Client: The target is ClpS, the ATP-dependent Clp protease adaptor from a Bacteroidota bacterium, possibly just one domain of it. The site spans helices, a stretch of strand and an adjoining loop, and the binder is a nanobody.

The target sequence: MNADYINNPKMDEASSKRGGLNKFLILHNDDFHTFDYVVDALVEVCNHDSAQAEQCAYIAHYKGKCDIKKGRFDKLNVMKQELLEKELIVTIE

The starting nanobody: QVQLVESGGGSVQAGGSLRLSCAASGRVRRFLYMAWFRQAPGKERENVAVIDWFTGGPYYAESVKGRFTISRDNAKNTVYLQMNSLKPEDTAVYYCAASTAWGSDGRRLSDYQYWGQGTQVTVSS

Modelled complex:
Amino acid sequence: MNADYINNPKMDEASSKRGGLNKFLILHNDDFHTFDYVVDALVEVCNHDSAQAEQCAYIAHYKGKCDIKKGRFDKLNVMKQELLEKELIVTIE
Amino acid sequence: QVQLVESGGGSVQAGGSLRLSCAASGRVRRFLYMAWFRQAPGKERENVAVIDWFTGGPYYAESVKGRFTISRDNAKNTVYLQMNSLKPEDTAVYYCAASTAWGSDGRRLSDYQYWGQGTQVTVSS
Repeated sequence: MNADYINNPKMDEASSKRGGLNKFLILHNDDFHTFDYVVDALVEVCNHDSAQAEQCAYIAHYKGKCDIKKGRFDKLNVMKQELLEKELIVTIE
Repeated sequence: QVQLVESGGGSVQAGGSLRLSCAASGRVRRFLYMAWFRQAPGKERENVAVIDWFTGGPYYAESVKGRFTISRDNAKNTVYLQMNSLKPEDTAVYYCAASTAWGSDGRRLSDYQYWGQGTQVTVSS
């Protein structure tokens, strides 16, 4: 396991912690937007298919929030800024 | 381009039963709630029953709890209101409504974007 990344210093640190480098883009619900608006925003910005976007929007509706994307901060931050421009409430955690 | 069409209204004696139907067409997969509202002459429109479109969980106004049952036929995209033990005070125009209001609980008039034309229910003593 660890030997796969010996020649990559960043991966050495990551492989000792396995999965610790990833962040989550979190969608929080609000009582302002329609379900259609939210679903369409997720399809456009996060490249979710319609079913994934609907599932995320449903989870946020019922649970208050949903992890909508996992990845590196810089990639998630681009998506976050685009969703913020659509007036959605999003965080990276 | 959502359309809601109610049916099943009419006149009945107190203690009787009626079953209202609301057929939905269009982008029905994007609904969060469907509901029945009613409006008696000179009164404000009030919530009667709500069904959560995804979970099927119902909510009822206190004045109809135990007498009315809301249900859904997923295959026909139709919502029903079974009204039993009807009273003269149940006399009203009954409206079917659908909500796409994300983050809401579906109980407020303002949560609903789509409305049917209404069907008259008259309960005589």

Consultant: The site includes a target loop from N29 to T34 and helices carrying the rings of F35, Y58, H61 and Y62. All structures and binding outcomes here are computed, not measured.

Client: What happens with Y33R in CDR1? The tyrosine lies against target H61 and hydrogen-bonds to it.

Consultant: The mutant scores below the starting design, which remains the running best. It has no reliable pose, so losing the ring's fit against H61 is only a possible explanation.

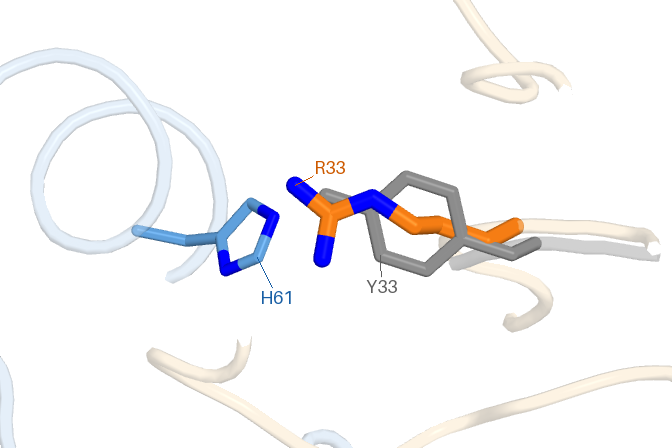
Y33R beside target H61, with the old side chain gray, the new one orange and target residues blue. The close-ups each come from a single predicted structure, whose polar contacts are dashed; a bond that most other predictions lack is treated as absent in the text.

Client: How about F54V in CDR2 with A101L in CDR3? F54 rests on target Y58, while A101 only grazes target H33 and H61.

Consultant: Together they are predicted to strengthen binding greatly, and both enter the running best. V54 still meets Y58, L101 lies against target D31 and F32, and binder R108 gains a salt bridge to D31, though binder R30 and W102 shed some contacts. Better coverage of the target loop may explain the gain, but neither replacement is isolated.

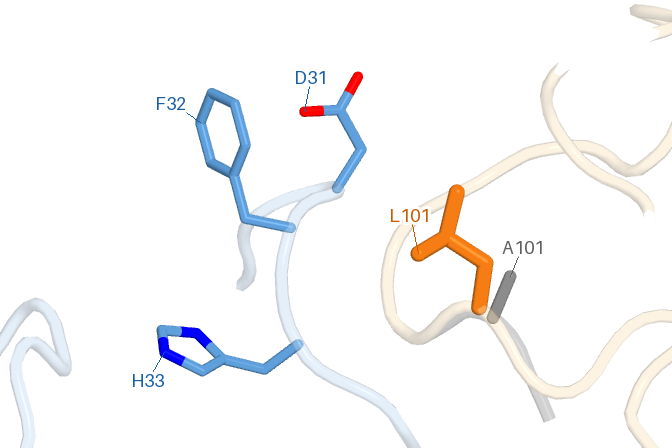
A101L with target D31, F32 and H33.

Client: And Y33F with S104R? Y33 bonds to target H61, and S104, in CDR3, skims target D30, D31 and H61.

Consultant: This is expected to be a much weaker binder. F33 touches H61 without the hydrogen bond. R104 contacts D31 and bonds to its backbone, but binder R108 loses its salt bridge and L101 leaves target F32. The missing hydroxyl or crowding at the loop could be responsible.

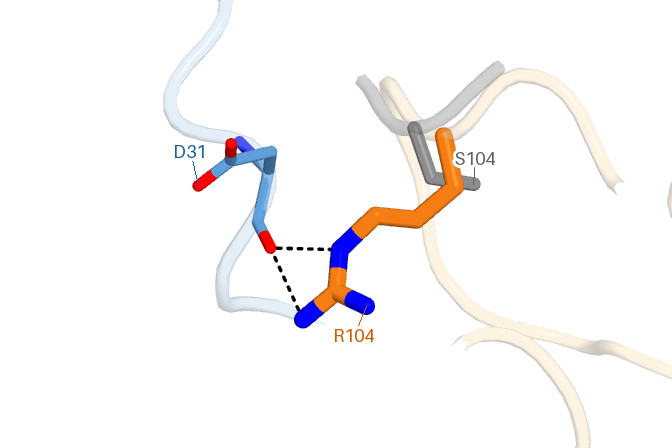
S104R beside target D31.

Client: What about Y33M with R108K, changing the partners of target H61 and D31, respectively?

Consultant: The pair is predicted to impair binding. Both new side chains scarcely reach those partners, and binder L32 and V54 come away from target Y58. Losing the hydrogen bond and the salt bridge plausibly matters, in unknown proportions.

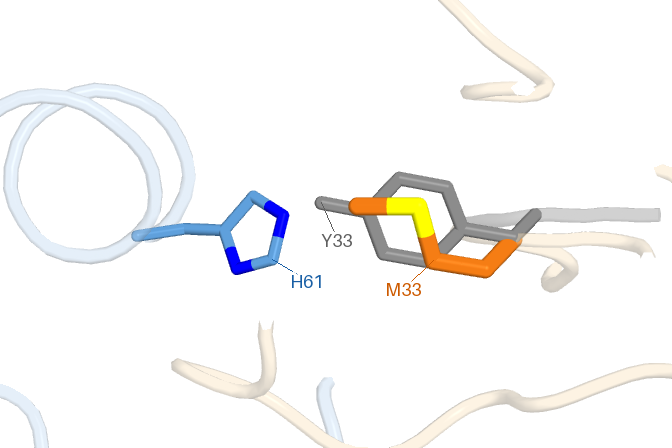
Y33M beside target H61.

Client: In the running best, CDR2's D52 touches target Y62 and hydrogen-bonds to it. What does D52S do?

Consultant: It scores far below the running best. Serine keeps both interactions, and the backbone of binder L32 even adds a bond to Y62, so the contacts don't explain the drop.

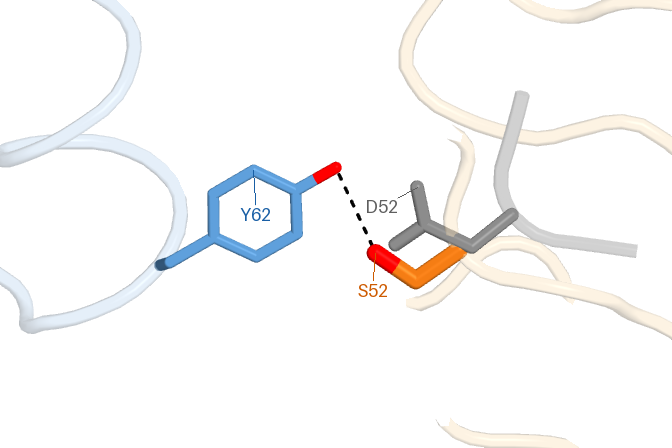
D52S beside target Y62.

Client: What about R29Y with F31L in CDR1? R29 forms a salt bridge with target E54, and F31 has no lasting target contact.

Consultant: These replacements are predicted to improve binding, and both are carried forward. Y29 only brushes target Y58, and L31 makes no consistent contact either. The salt bridge appears dispensable, but the contacts reveal neither why the mutant gains nor which replacement helps.

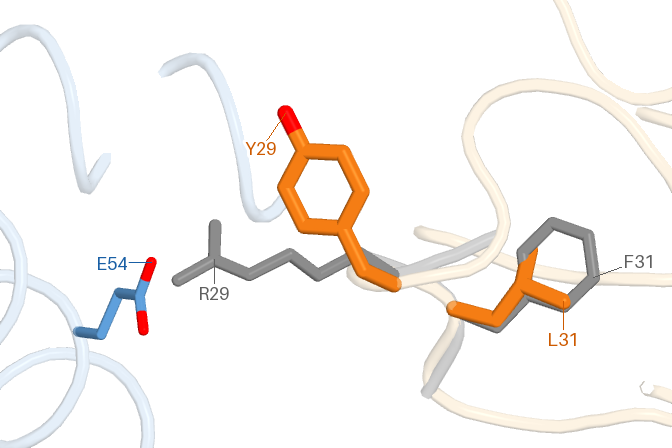
R29Y and F31L with target E54.

Client: T55 in CDR2 sits against target Y62. How does T55L fare?

Consultant: It scores about level with the running best, so threonine stays. Leucine rests on Y62 too, suggesting that this contact needs no hydroxyl and gains little from extra hydrophobic bulk.

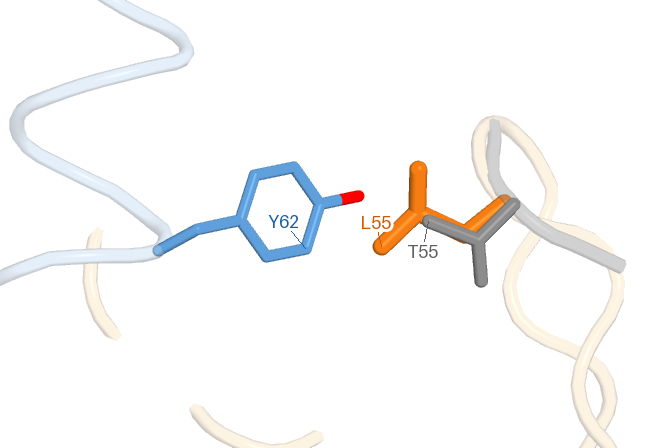
T55L beside target Y62.

Client: And L32K with V54T? L32 nestles among target F35, Y58 and H61, while V54 meets target Y58 and Y62.

Consultant: They are predicted to diminish binding sharply, and the mutant cannot be placed with confidence. A charge and a hydroxyl probably suit this aromatic surface less well than hydrocarbon does, though their separate effects are unknown.

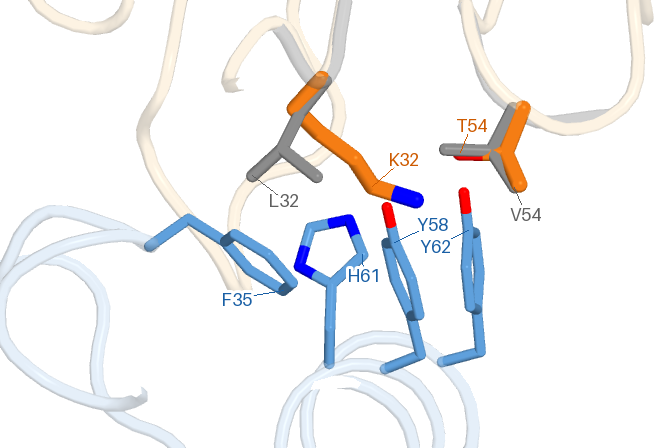
L32K and V54T laid onto the earlier design's pose, with target F35, Y58, H61 and Y62.

Client: What about L101M with S104N? L101 lies on target D31 and F32, and S104 lightly touches target D30, D31 and H61.

Consultant: That mutant scores far below the running best. M101 only skims the loop and H61, and N104 hardly engages, although binder W102 picks up target T34. Flexible methionine may settle less well than branched leucine, but the asparagine could also contribute.

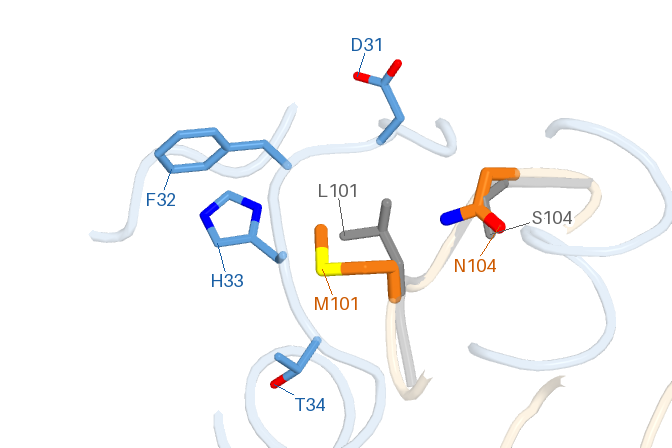
L101M and S104N with target D31, F32, H33 and T34.

Client: The backbone of CDR3's G103 hydrogen-bonds to target H61 and to the backbone of target D30. What happens with G103Y?

Consultant: It is predicted to weaken binding severely, and no dependable pose emerges. Glycine probably lets the backbones approach closely, leaving no room for a ring.

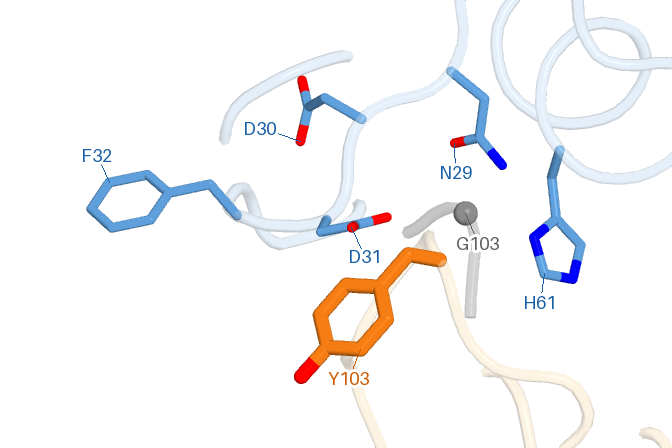
G103Y with target N29, D30, D31, F32 and H61.

Client: And L101D alone, replacing the leucine against target D31 and F32?

Consultant: A far weaker binder is expected, with no trustworthy placement. Aspartate would put negative charge beside D31 and remove hydrophobic contact with F32, both likely penalties.

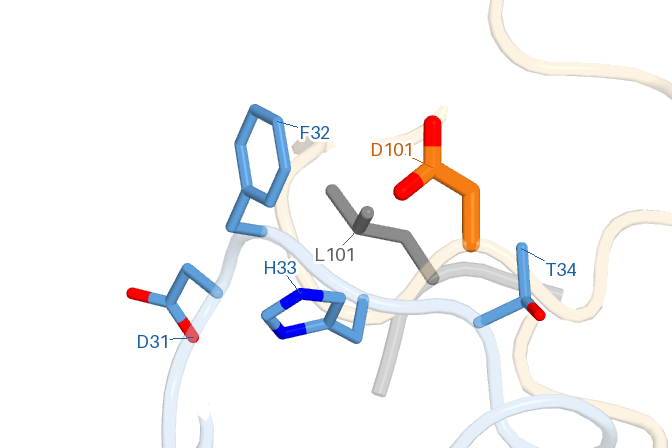
L101D with target D31, F32, H33 and T34.

Client: What about W102F? This CDR3 tryptophan occupies a pocket lined by target L27, H28, N29, D30, F35, V38, A57, A60 and H61. It hydrogen-bonds to A57's backbone, and its own backbone pairs with that of target H33.

Consultant: The replacement is predicted to impair binding. Phenylalanine touches the same lining and makes backbone bonds with target D31 and H33, but the A57 bond is gone. It lacks the indole NH and probably fills the pocket less fully.

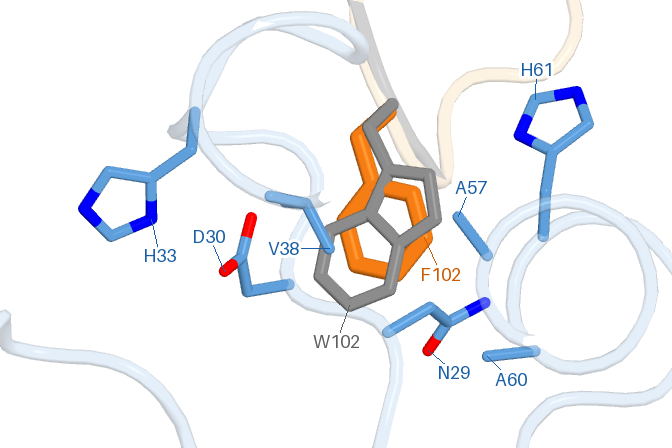
W102F with target N29, D30, H33, V38, A57, A60 and H61.

Client: And W102Y, in that same pocket?

Consultant: This mutant scores far below the running best. Tyrosine bonds to the backbone of target H28 and pairs backbones with target D31 and H33, while binder R30 gains a salt bridge to target D40. However, the A57 bond and the packing against L27 and H28 disappear. Burying a hydroxyl may cost more than its new bond repays.

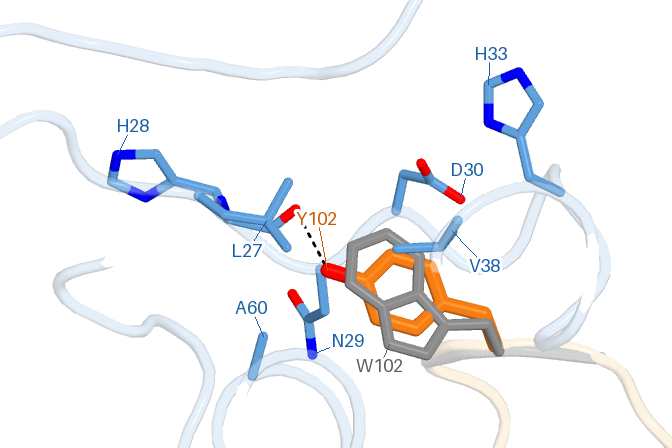
W102Y with target L27, H28, N29, D30, H33, V38 and A60.

Client: How about Y33R with L101I? Y33 bonds to target H61, and L101 covers target D31 and F32.

Consultant: The combination is predicted to diminish binding. I101 keeps those loop contacts, and binder W102 and R108 add bonds to D31's backbone, but R33 hardly meets H61. Since Y33R also scores lower alone in the starting design, arginine is the likelier cause, though isoleucine's effect is not isolated.

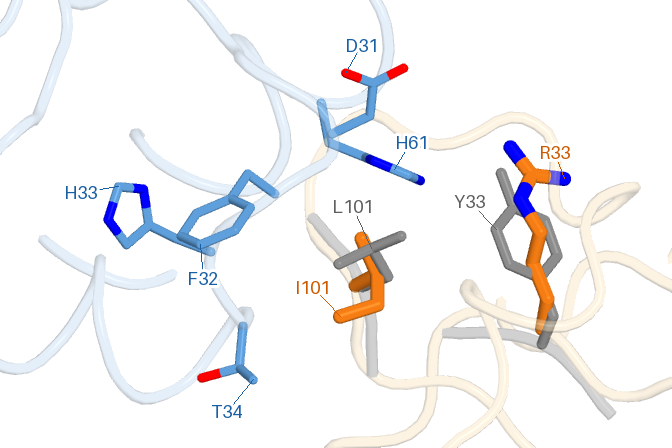
L101I and Y33R with target D31, F32, H33, T34 and H61.

Client: What if L101I, at that same loop contact, comes with D52N? D52 touches and bonds to target Y62.

Consultant: That is expected to be a much weaker binder. N52 has no stable target contact, and I101 keeps target D31 but loses F32. Taken with D52S, this suggests that the carboxylate matters, although L101I may share the blame.

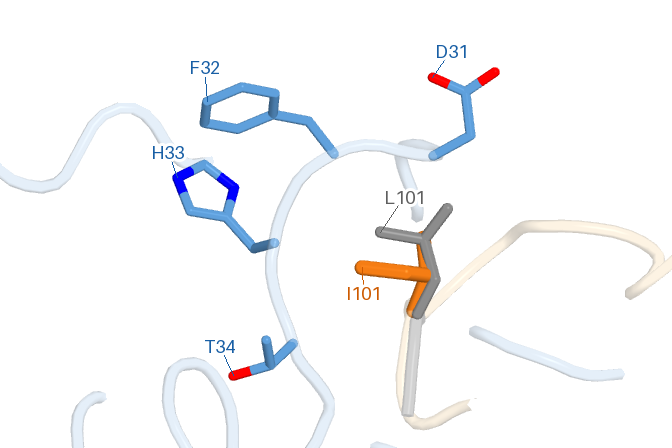
L101I with target D31, F32, H33 and T34.

Client: CDR1's R30 lies across target F35, D36 and V39, with salt bridges to target D36 and E54. What does R30G do?

Consultant: It is predicted to boost binding, and the mutant becomes the running best. G30 merely grazes F35, so its own contacts don't explain the gain. In this design, binder Y29 lies against F35, D36 and E54 and hydrogen-bonds to E54, so glycine may give its neighbor the room or flexibility to settle there.

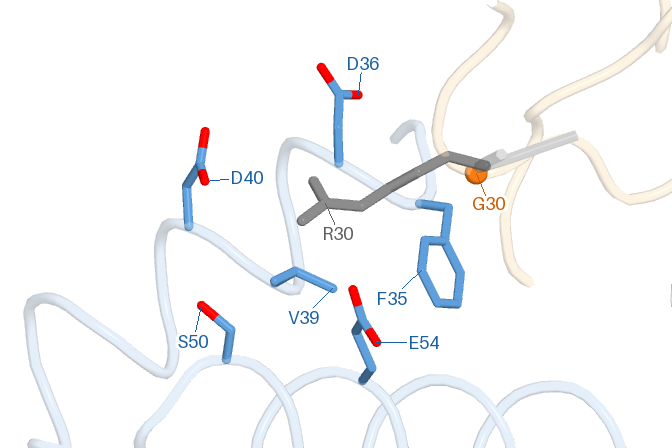
R30G with target F35, D36, V39, D40, S50 and E54.

Client: And L32T with W102N? L32 contacts target F35, Y58 and H61, while W102 fills the pocket and bonds to target H33 and A57.

Consultant: The pair is predicted to weaken binding greatly, and no credible pose results. Smaller polar side chains would probably leave both the pocket and the aromatic surface poorly covered, but their contributions cannot be separated.

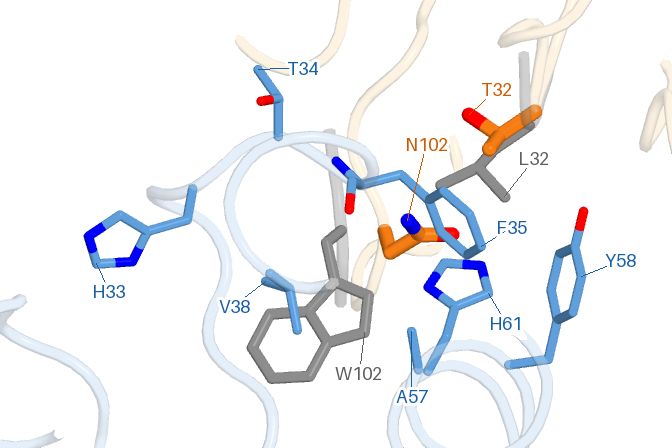
W102N and L32T laid onto the earlier design's pose, with target H33, T34, F35, V38, A57, Y58 and H61.

Client: Which design is best overall?

Consultant: The one carrying R29Y, R30G, F31L, F54V and A101L. It is expected to be a far stronger binder than the start, and its interface is predicted with confidence.

Its sequence: QVQLVESGGGSVQAGGSLRLSCAASGRVYGLLYMAWFRQAPGKERENVAVIDWVTGGPYYAESVKGRFTISRDNAKNTVYLQMNSLKPEDTAVYYCAASTLWGSDGRRLSDYQYWGQGTQVTVSS

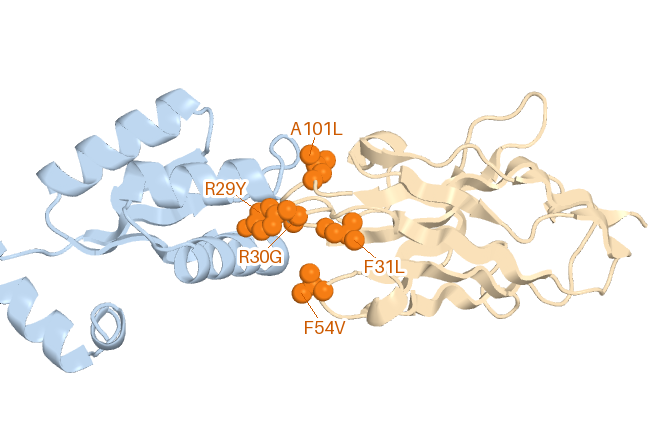
The whole final complex, with the target pale blue, the binder pale orange and side chains that differ from the start as orange spheres.

Client: So what does this target want from a binder?

Consultant: The predictions favor a CDR3 anchored by tryptophan at 102, filling the pocket and bonding to the backbone of target A57. Around it, T100 and G103 make backbone bonds, leucine at 101 covers target D31 and F32, and R108 pairs with D31.

On the target's aromatic surface, they favor hydrophobic L32 and V54, tyrosine at 33 for target H61, and aspartate at 52 for target Y62. Binder position 55 accepts threonine or leucine. In CDR1, Y29, G30 and L31 are preferred to the starting stretch, despite its arginine salt bridges.

They argue against smaller or more polar residues at binder position 102, bulk at 103, negative charge at 101, and replacing Y33 or D52. Polar residues at 32 and 54 and larger ones at 104 also look unfavorable, though that evidence comes only from paired replacements.